The target is the DUF2846 domain-containing protein from an Alphaproteobacteria bacterium.

Target sequence: MNKNKISAAACRLRGIAQGVLLVAMAGCAQQPVTAAVSIPPIPAGEARIWFYRDYEPYAGKGLPAIAANGGYVGAAELGGAFYRDVPPGHYLVTVQTVGIDTNQTANFDLAPGREAYVKIVSLPSWDTGGDRNEWERPTFYAWLIPNQVAQADVAHLSFYGGS

Starting minibinder: QSAHERFAERVMTREQRRRFRRLLREAERQGQMKTVEAYLEAFREQVLLGNDPANSVKTLLIEIREYLARQ

A model of the two together, with the target as the first chain:
Amino acid sequence: MNKNKISAAACRLRGIAQGVLLVAMAGCAQQPVTAAVSIPPIPAGEARIWFYRDYEPYAGKGLPAIAANGGYVGAAELGGAFYRDVPPGHYLVTVQTVGIDTNQTANFDLAPGREAYVKIVSLPSWDTGGDRNEWERPTFYAWLIPNQVAQADVAHLSFYGGS
Amino acid sequence: QSAHERFAERVMTREQRRRFRRLLREAERQGQMKTVEAYLEAFREQVLLGNDPANSVKTLLIEIREYLARQ
Repeated sequence: MNKNKISAAACRLRGIAQGVLLVAMAGCAQQPVTAAVSIPPIPAGEARIWFYRDYEPYAGKGLPAIAANGGYVGAAELGGAFYRDVPPGHYLVTVQTVGIDTNQTANFDLAPGREAYVKIVSLPSWDTGGDRNEWERPTFYAWLIPNQVAQADVAHLSFYGGS
Repeated sequence: QSAHERFAERVMTREQRRRFRRLLREAERQGQMKTVEAYLEAFREQVLLGNDPANSVKTLLIEIREYLARQ
């Protein structure tokens, strides 16, 4: 009996005790697409970094950790997007690697009120000349994407929250 | 040929330049050259900041191709 599949998503909303509230919260089990979410303006004096991982024909398996200036900011859910509001400054975004590739970073400067978009992409290891699937681990790359392109891309992706 | 196109081509193999030029022709056909220029500008910035050019080219070409394919 699968009556409780809806209830599994309600468990993420800890503190909900009433069955009526659990039913009302069933819609929260599904991550909304980013276009459907009201995104607040960037706080005064801050900047924003979006992180996203789009669907790919060869999407790497895994849930790589993302860091900004050495601080963990989240994991790259396939088909997901999220943002962090950050102080203005220089940012080095890194992504968890399982290979020897050196192209896992994005560098950029952010002024107050500005935002950047970092895409997490996966590719076969460069040192094999191709993907052998079950013997190779895809590596993950942090890739700075032009804002207008990325804004269109994240609109279709599941929203995993913002800071 | 723009300065950003020239920069990208300098770090490509002959095969990658052939792919790139096909993508540029497609971008011109679609009227998407301003967007491709934005990709090339970001690519140049990342390489100048220390990203490996050879790996960055592979990603650049895939990203441009996927962008043009979904237009």

All structures and binding effects here are computed predictions, not measurements.

How does the T35I, L49Q variant compare with the starting design in predicted affinity? On the binder's third helix, T35 only grazes target V149, while L49 rests against target N107.

It is predicted to outperform the start. I35 packs against target Q148 and V149, and Q49 keeps N107 while adding target H90. Isoleucine probably suits the greasy valine better than threonine does, and glutamine suits its polar neighbors, though neither swap is tested alone. Both carry forward into the baseline, the best design so far.

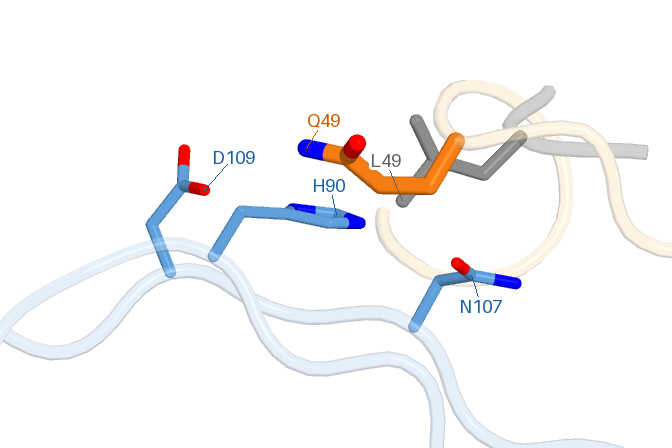
L49Q beside target H90, N107 and D109, with the old side chain gray, the new one orange and target residues blue. Dashes in these pictures mark polar contacts in a single prediction; only those that persist from model to model count as bonds in the text.

Does modelled binding get worse or better with N51Q, K58F and I62Y? The binder's loop residue N51 hydrogen-bonds to target T105, backbone included, and to N107. On its fourth helix, K58 and I62 just brush target W126 and L123, respectively.

Worse, the prediction says, so the baseline stands. Both new rings settle against L123, but Q51 keeps only the bond to the T105 backbone. Glutamine's extra carbon may push its amide out of position, costing more than the rings supply.

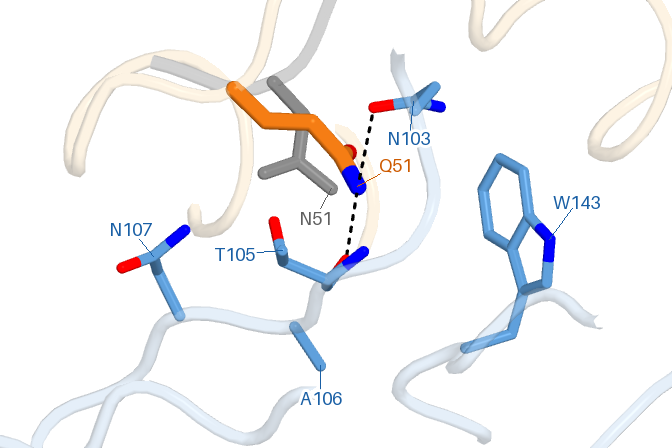
N51Q with target N103, T105, A106, N107 and W143.

What do N51D and N55Q do to predicted binding? Binder N51 bonds to target T105 and N107, while N55, on the fourth helix, skims target N103 and W126.

Decline, and a steep one. D51 still bonds to T105 and N107 but loses the T105 backbone, and Q55 hardly reaches target N103 and Y141. Aspartate lacks asparagine's hydrogen-bond donor, which could explain the lost bond, though Q55 may share the blame.

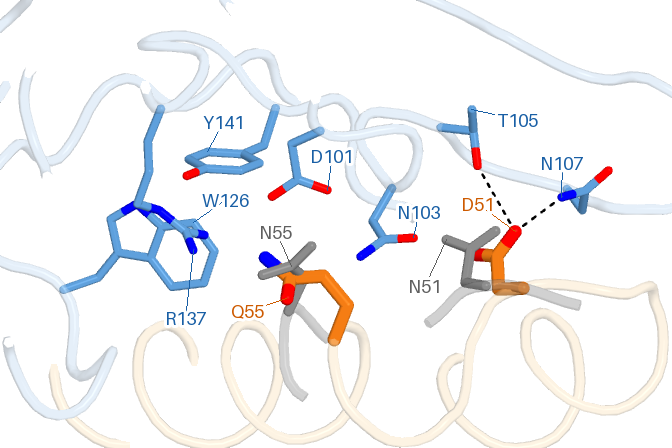
N51D and N55Q with target residues including N103, T105, N107, W126 and Y141.

Does combining K58F, T59S and I62Y help or hurt? Binder K58 and I62 make only glancing contact, and T59 leans on target W143.

It is predicted to help, and all three swaps join the baseline. F58 and Y62 each lie against target L123 and W143, while S59 stays on W143. The rings plausibly cover this hydrophobic patch better than the old side chains. They also appeared in the losing N51Q variant, so keeping N51, shrinking residue 59, or both seem to make the difference.

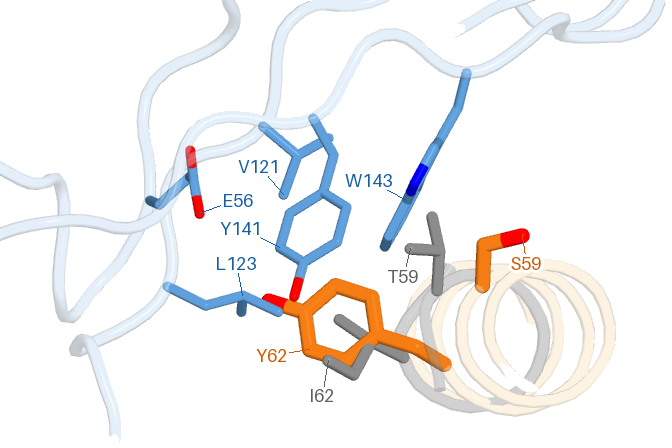
I62Y and T59S with target E56, V121, L123, Y141 and W143.

Is the Y39M, E45Y, D52L variant expected to be a stronger binder? On the third helix, Y39 covers target P146 and V149, and E45 touches target F108 and L144 while bonding to the backbone of D109, despite their like charges. Binder loop residue D52 meets target N103.

No, it is predicted to be far weaker. No reliable bound arrangement emerges, so there are no new contacts to interpret. Losing the Y39 ring or the E45 bond could contribute.

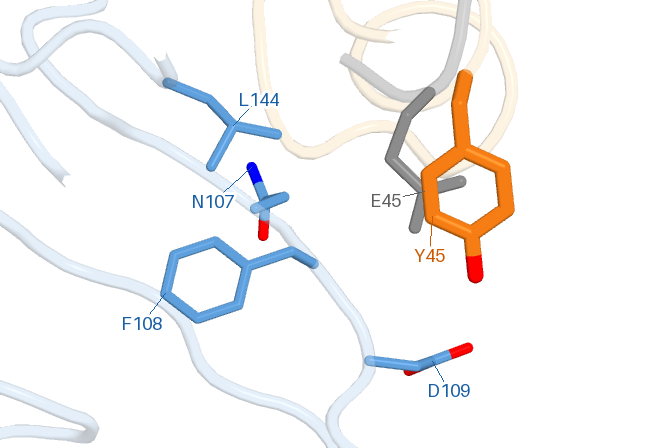
E45Y laid onto the earlier design's pose, with target N107, F108, D109 and L144.

Is the A38V, E45M, E63R variant predicted to bind better or worse than the baseline? Third-helix A38 sits against target P146, and E45 holds the target's D109 backbone. Fourth-helix E63 forms a salt bridge with target K119 and touches W143 and I145.

Much worse, by prediction, and the binder cannot be placed with confidence. Arginine would put a positive charge beside K119, making repulsion a reasonable suspect, but the other swaps cloud the picture.

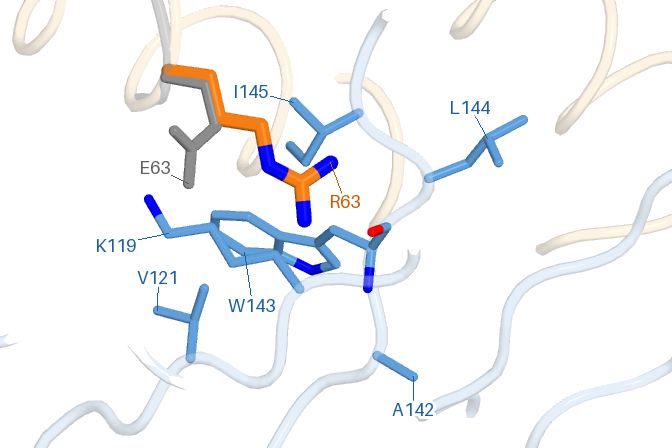
E63R laid onto the earlier design's pose, with target residues including K119, W143 and I145.

How does A42E compare with the baseline in computed affinity? Binder A42, on the third helix, tucks against target L144 and P146.

Its predicted affinity falls far short. E42 keeps P146 but loses L144, and nearby binder E45 lets go of target F108 and the D109 backbone. A long, charged side chain probably fits badly in a hydrophobic spot suited to a methyl group, and disturbs its neighbor too.

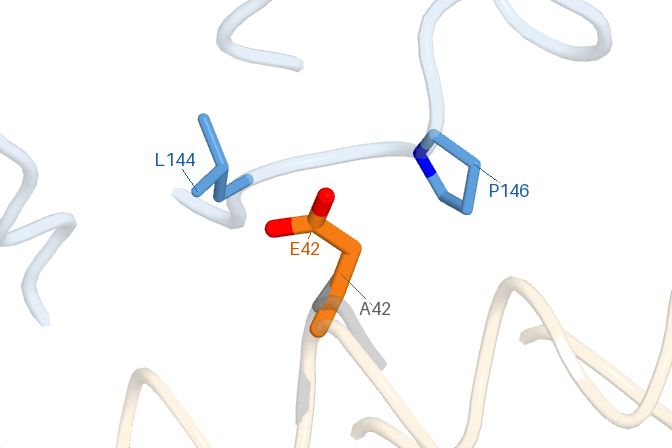
A42E with target L144 and P146.

Does modelled binding get worse or better with Y62L and E63Y? Binder Y62 lies on target L123 and W143, and E63 pairs with target K119.

Far worse is the prediction, with no dependable pose to inspect. The variant gives up both an aromatic ring at 62 and the negative charge at 63, and either loss might matter.

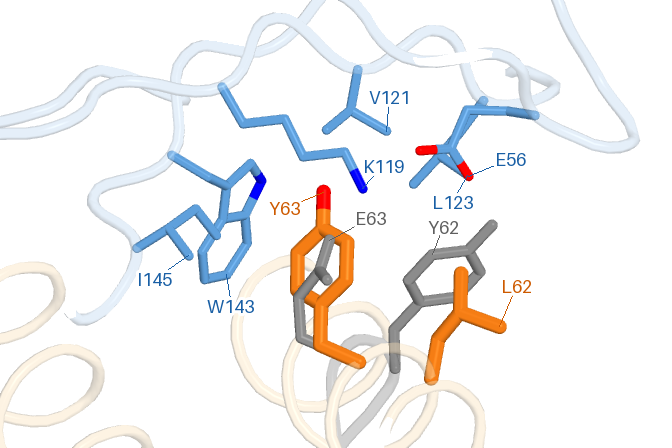
E63Y and Y62L with target residues including K119, L123, W143 and I145.

What verdict describes the predicted effect of A38F on binding? The methyl group of binder A38 rests on target P146.

Decline, by a wide margin. The binder no longer finds a convincing position on the target. Since this swap comes alone, the likely reading is that the helix passes too close to P146 to leave room for a phenyl ring.

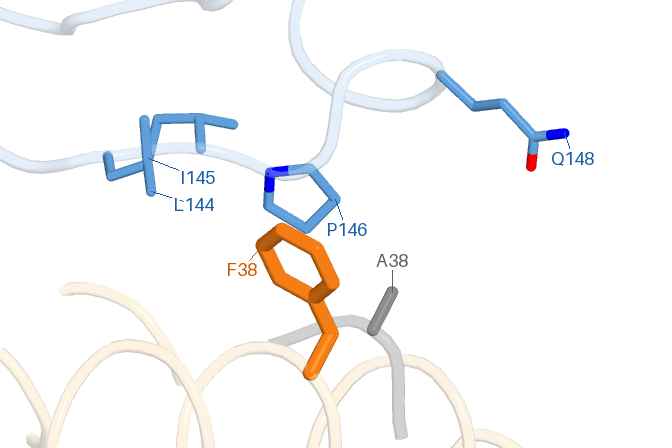
A38F with target L144, I145, P146 and Q148.

Does Y67F help or hurt? Y67, late in the binder's fourth helix, touches target V149.

It hurts predicted binding. F67 still touches V149, while binder E45 loses contact with target L144 elsewhere. The tyrosine hydroxyl seems useful, but the contacts do not show why.

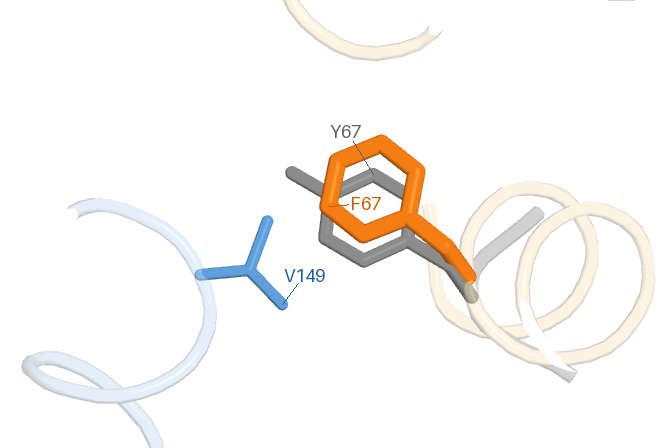
Y67F with target V149.

Is the K34T, E45Q, R70H variant predicted to be a stronger binder? Third-helix K34 has no lasting target contact, E45 engages target F108, D109 and L144, and R70, near the binder's end, forms a salt bridge with target D153.

No, it is expected to be much weaker. Neither T34 nor H70 holds a steady contact, and Q45 only skims its surroundings, without the backbone bond. Losing that bond and the salt bridge probably outweighs any relief from removing a negative charge near D109.

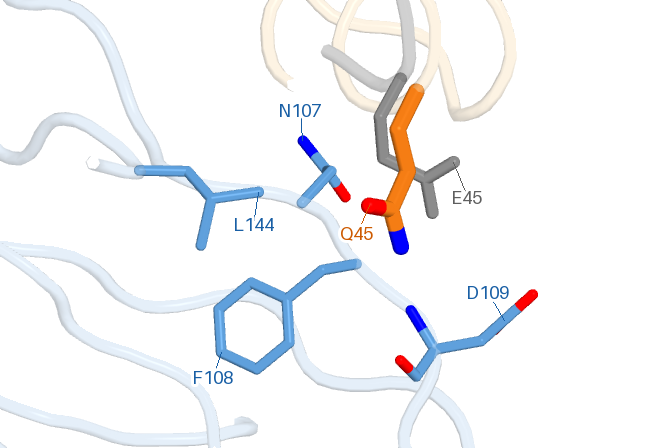
E45Q with target N107, F108, D109 and L144.

Is the N55H variant expected to bind better or worse than the baseline? Binder N55 does little more than brush target N103.

Better, according to the prediction, and H55 enters the baseline. It nestles against target W126, Y141 and W143 and hydrogen-bonds to W143, while binder A54 gains contact with W126. Histidine likely suits this aromatic cluster because it offers both a flat ring and hydrogen-bonding nitrogens.

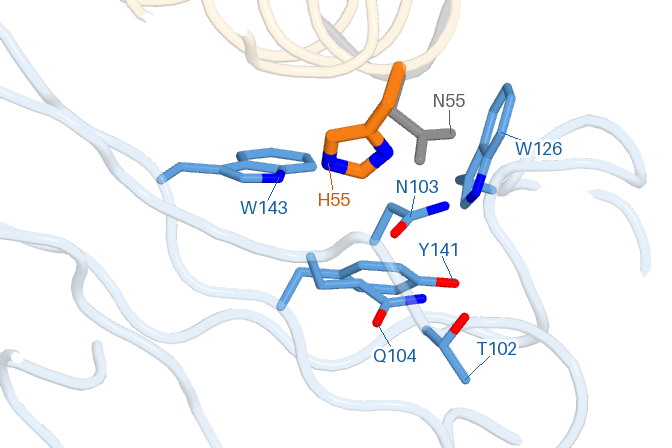
N55H with target residues including N103, W126, Y141 and W143.

How does the E45K, F58N, Y67G variant measure up to this baseline? Binder E45 holds target F108 and the D109 backbone, F58 now spans target L123, W126, G129, G130 and W143, and Y67 meets target V149.

It falls well short in predicted affinity, and its placement is uncertain. Removing two rings probably strips away much hydrophobic contact, and glycine may loosen the helix. Any attraction between K45 and D109 fails to rescue the combination.

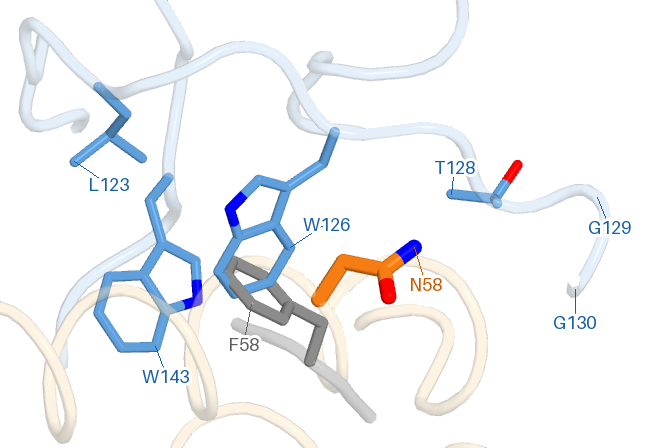
F58N with target L123, W126, T128, G129, G130 and W143.

Is predicted binding worse or better with Q46N and D52V? Third-helix Q46 bonds to the backbone of target N107 and touches L144, while binder D52 now grazes target W126.

Much worse, as modelled, with no trustworthy bound structure. Asparagine may be too short to reach the N107 backbone, although a valine in the loop could also be responsible.

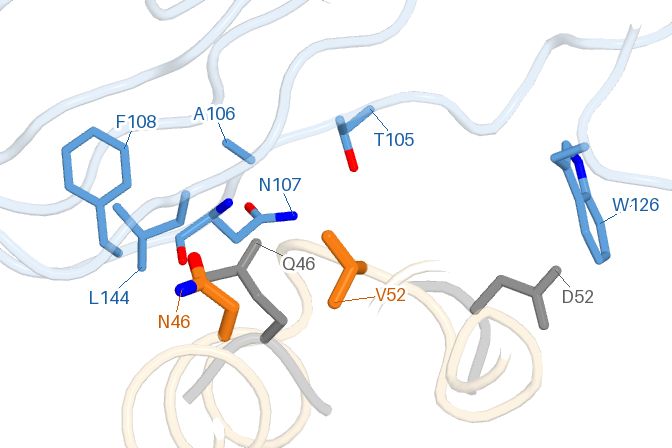
Q46N and D52V laid onto the earlier design's pose, with target residues including N107, W126 and L144.

What is the predicted consequence of Y62D? Binder Y62 rests on target L123 and W143 and, in this baseline, hydrogen-bonds to target R137.

Decline, and a large one. D62 trades those contacts for a salt bridge with target R132. Binder H55 also loses target Y141 and its bond to W143, and A54 leaves target W126. A new charge pair apparently cannot replace a ring on this hydrophobic patch.

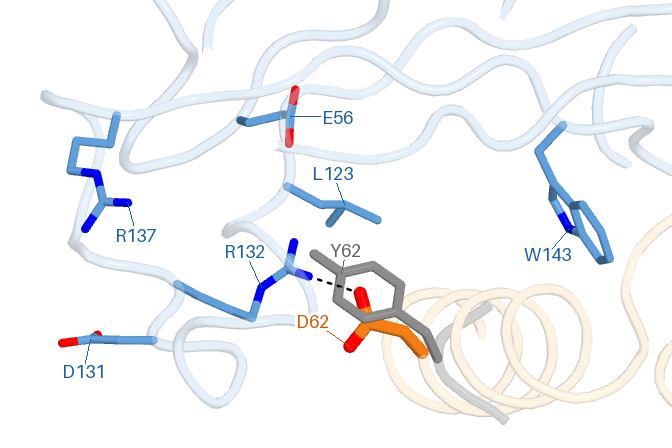
Y62D with target residues including L123, R132, R137 and W143.

Does pairing E45Y with F58L help or hurt? Binder E45 contacts target F108 and the D109 backbone, and F58 covers the target patch around L123, W126 and W143.

It hurts badly in the prediction, leaving no clear binding pose. Leucine is hydrophobic but may lack the breadth of a ring. Every variant that replaces E45 also fares poorly, though always alongside other swaps, so the cause stays open.

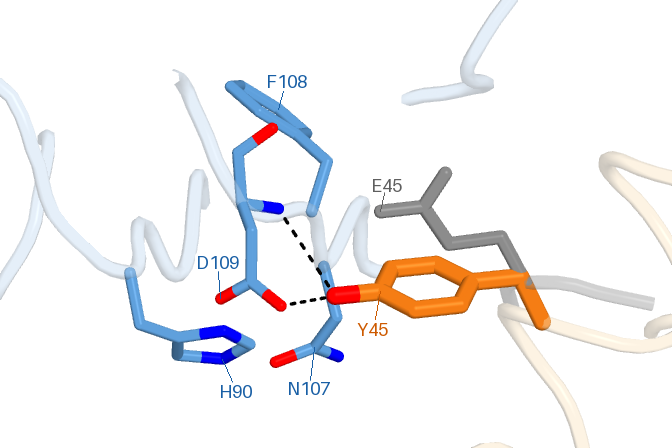
E45Y with target H90, N107, F108 and D109.

Are H55N and E63F expected to make a stronger binder? Binder H55 sits among target W126, Y141 and W143, while E63 pairs with target K119 and touches W143 and I145.

No, a far weaker one is predicted. N55 leaves the aromatic cluster for target N103. F63 contacts target V121, W143 and I145 but cannot form the salt bridge, and binder Y62 slips off W143. Undoing the helpful histidine probably explains part of the drop, and the missing charge may add to it.

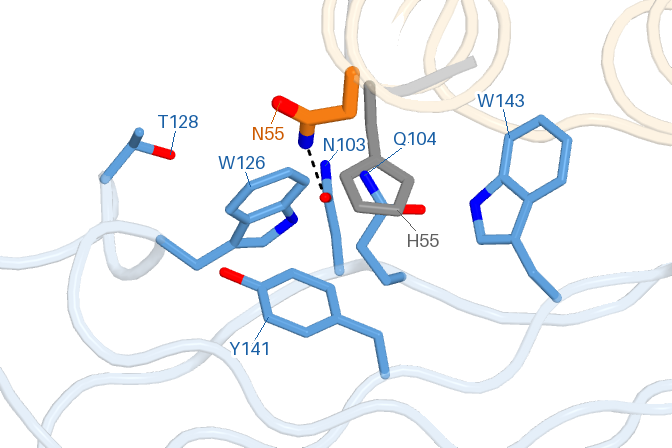
H55N with target residues including N103, W126, Y141 and W143.

The best design overall is the baseline established by N55H, carrying T35I, L49Q, N55H, K58F, T59S and I62Y. It is predicted to bind far better than the start, and its interface is modelled with confidence.

Final sequence: QSAHERFAERVMTREQRRRFRRLLREAERQGQMKIVEAYLEAFREQVLQGNDPAHSVFSLLYEIREYLARQ

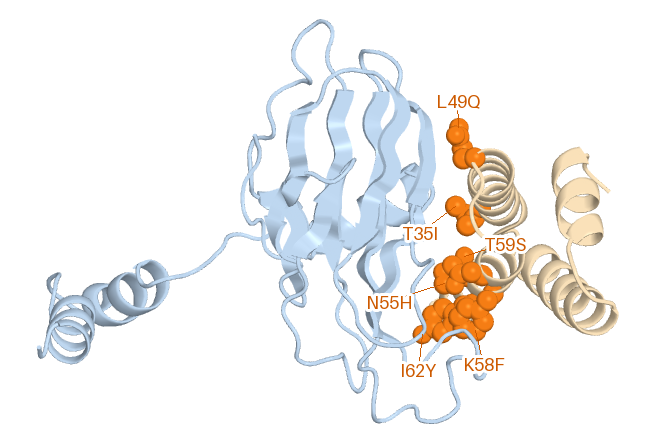
The whole final complex, with the target pale blue, the binder pale orange and side chains that differ from the start as orange spheres.

For this target, the predictions favor rings on the binder's fourth helix, facing the patch formed by target L123, W126, Y141 and W143. Histidine at 55 and tyrosine at 62 have support from single swaps, while phenylalanine at 58 and serine at 59 succeed as part of a group. Along the target stretch from L144 to V149, they favor hydrophobic contact from binder I35, Y39 and Y67, with small alanines at 38 and 42.

Around that packing, the favored designs keep their polar partners. Binder E45, Q46 and N51 bond to the target backbone at D109, N107 and T105, respectively, with Q49 bonding to D109 alongside. Binder E63, R65 and R70 pair with the opposite charges of target K119, D131 and D153. None of these positions is changed alone, so their individual worth is less certain.

The predictions argue against bulk at 38, a long acidic side chain at 42, aspartate in place of the ring at 62 and removal of the hydroxyl at 67. Even conservative swaps such as E45Q, Q46N, N51Q and N51D appear only in losing variants, suggesting that bonds to this target's backbone depend on both side-chain length and chemistry.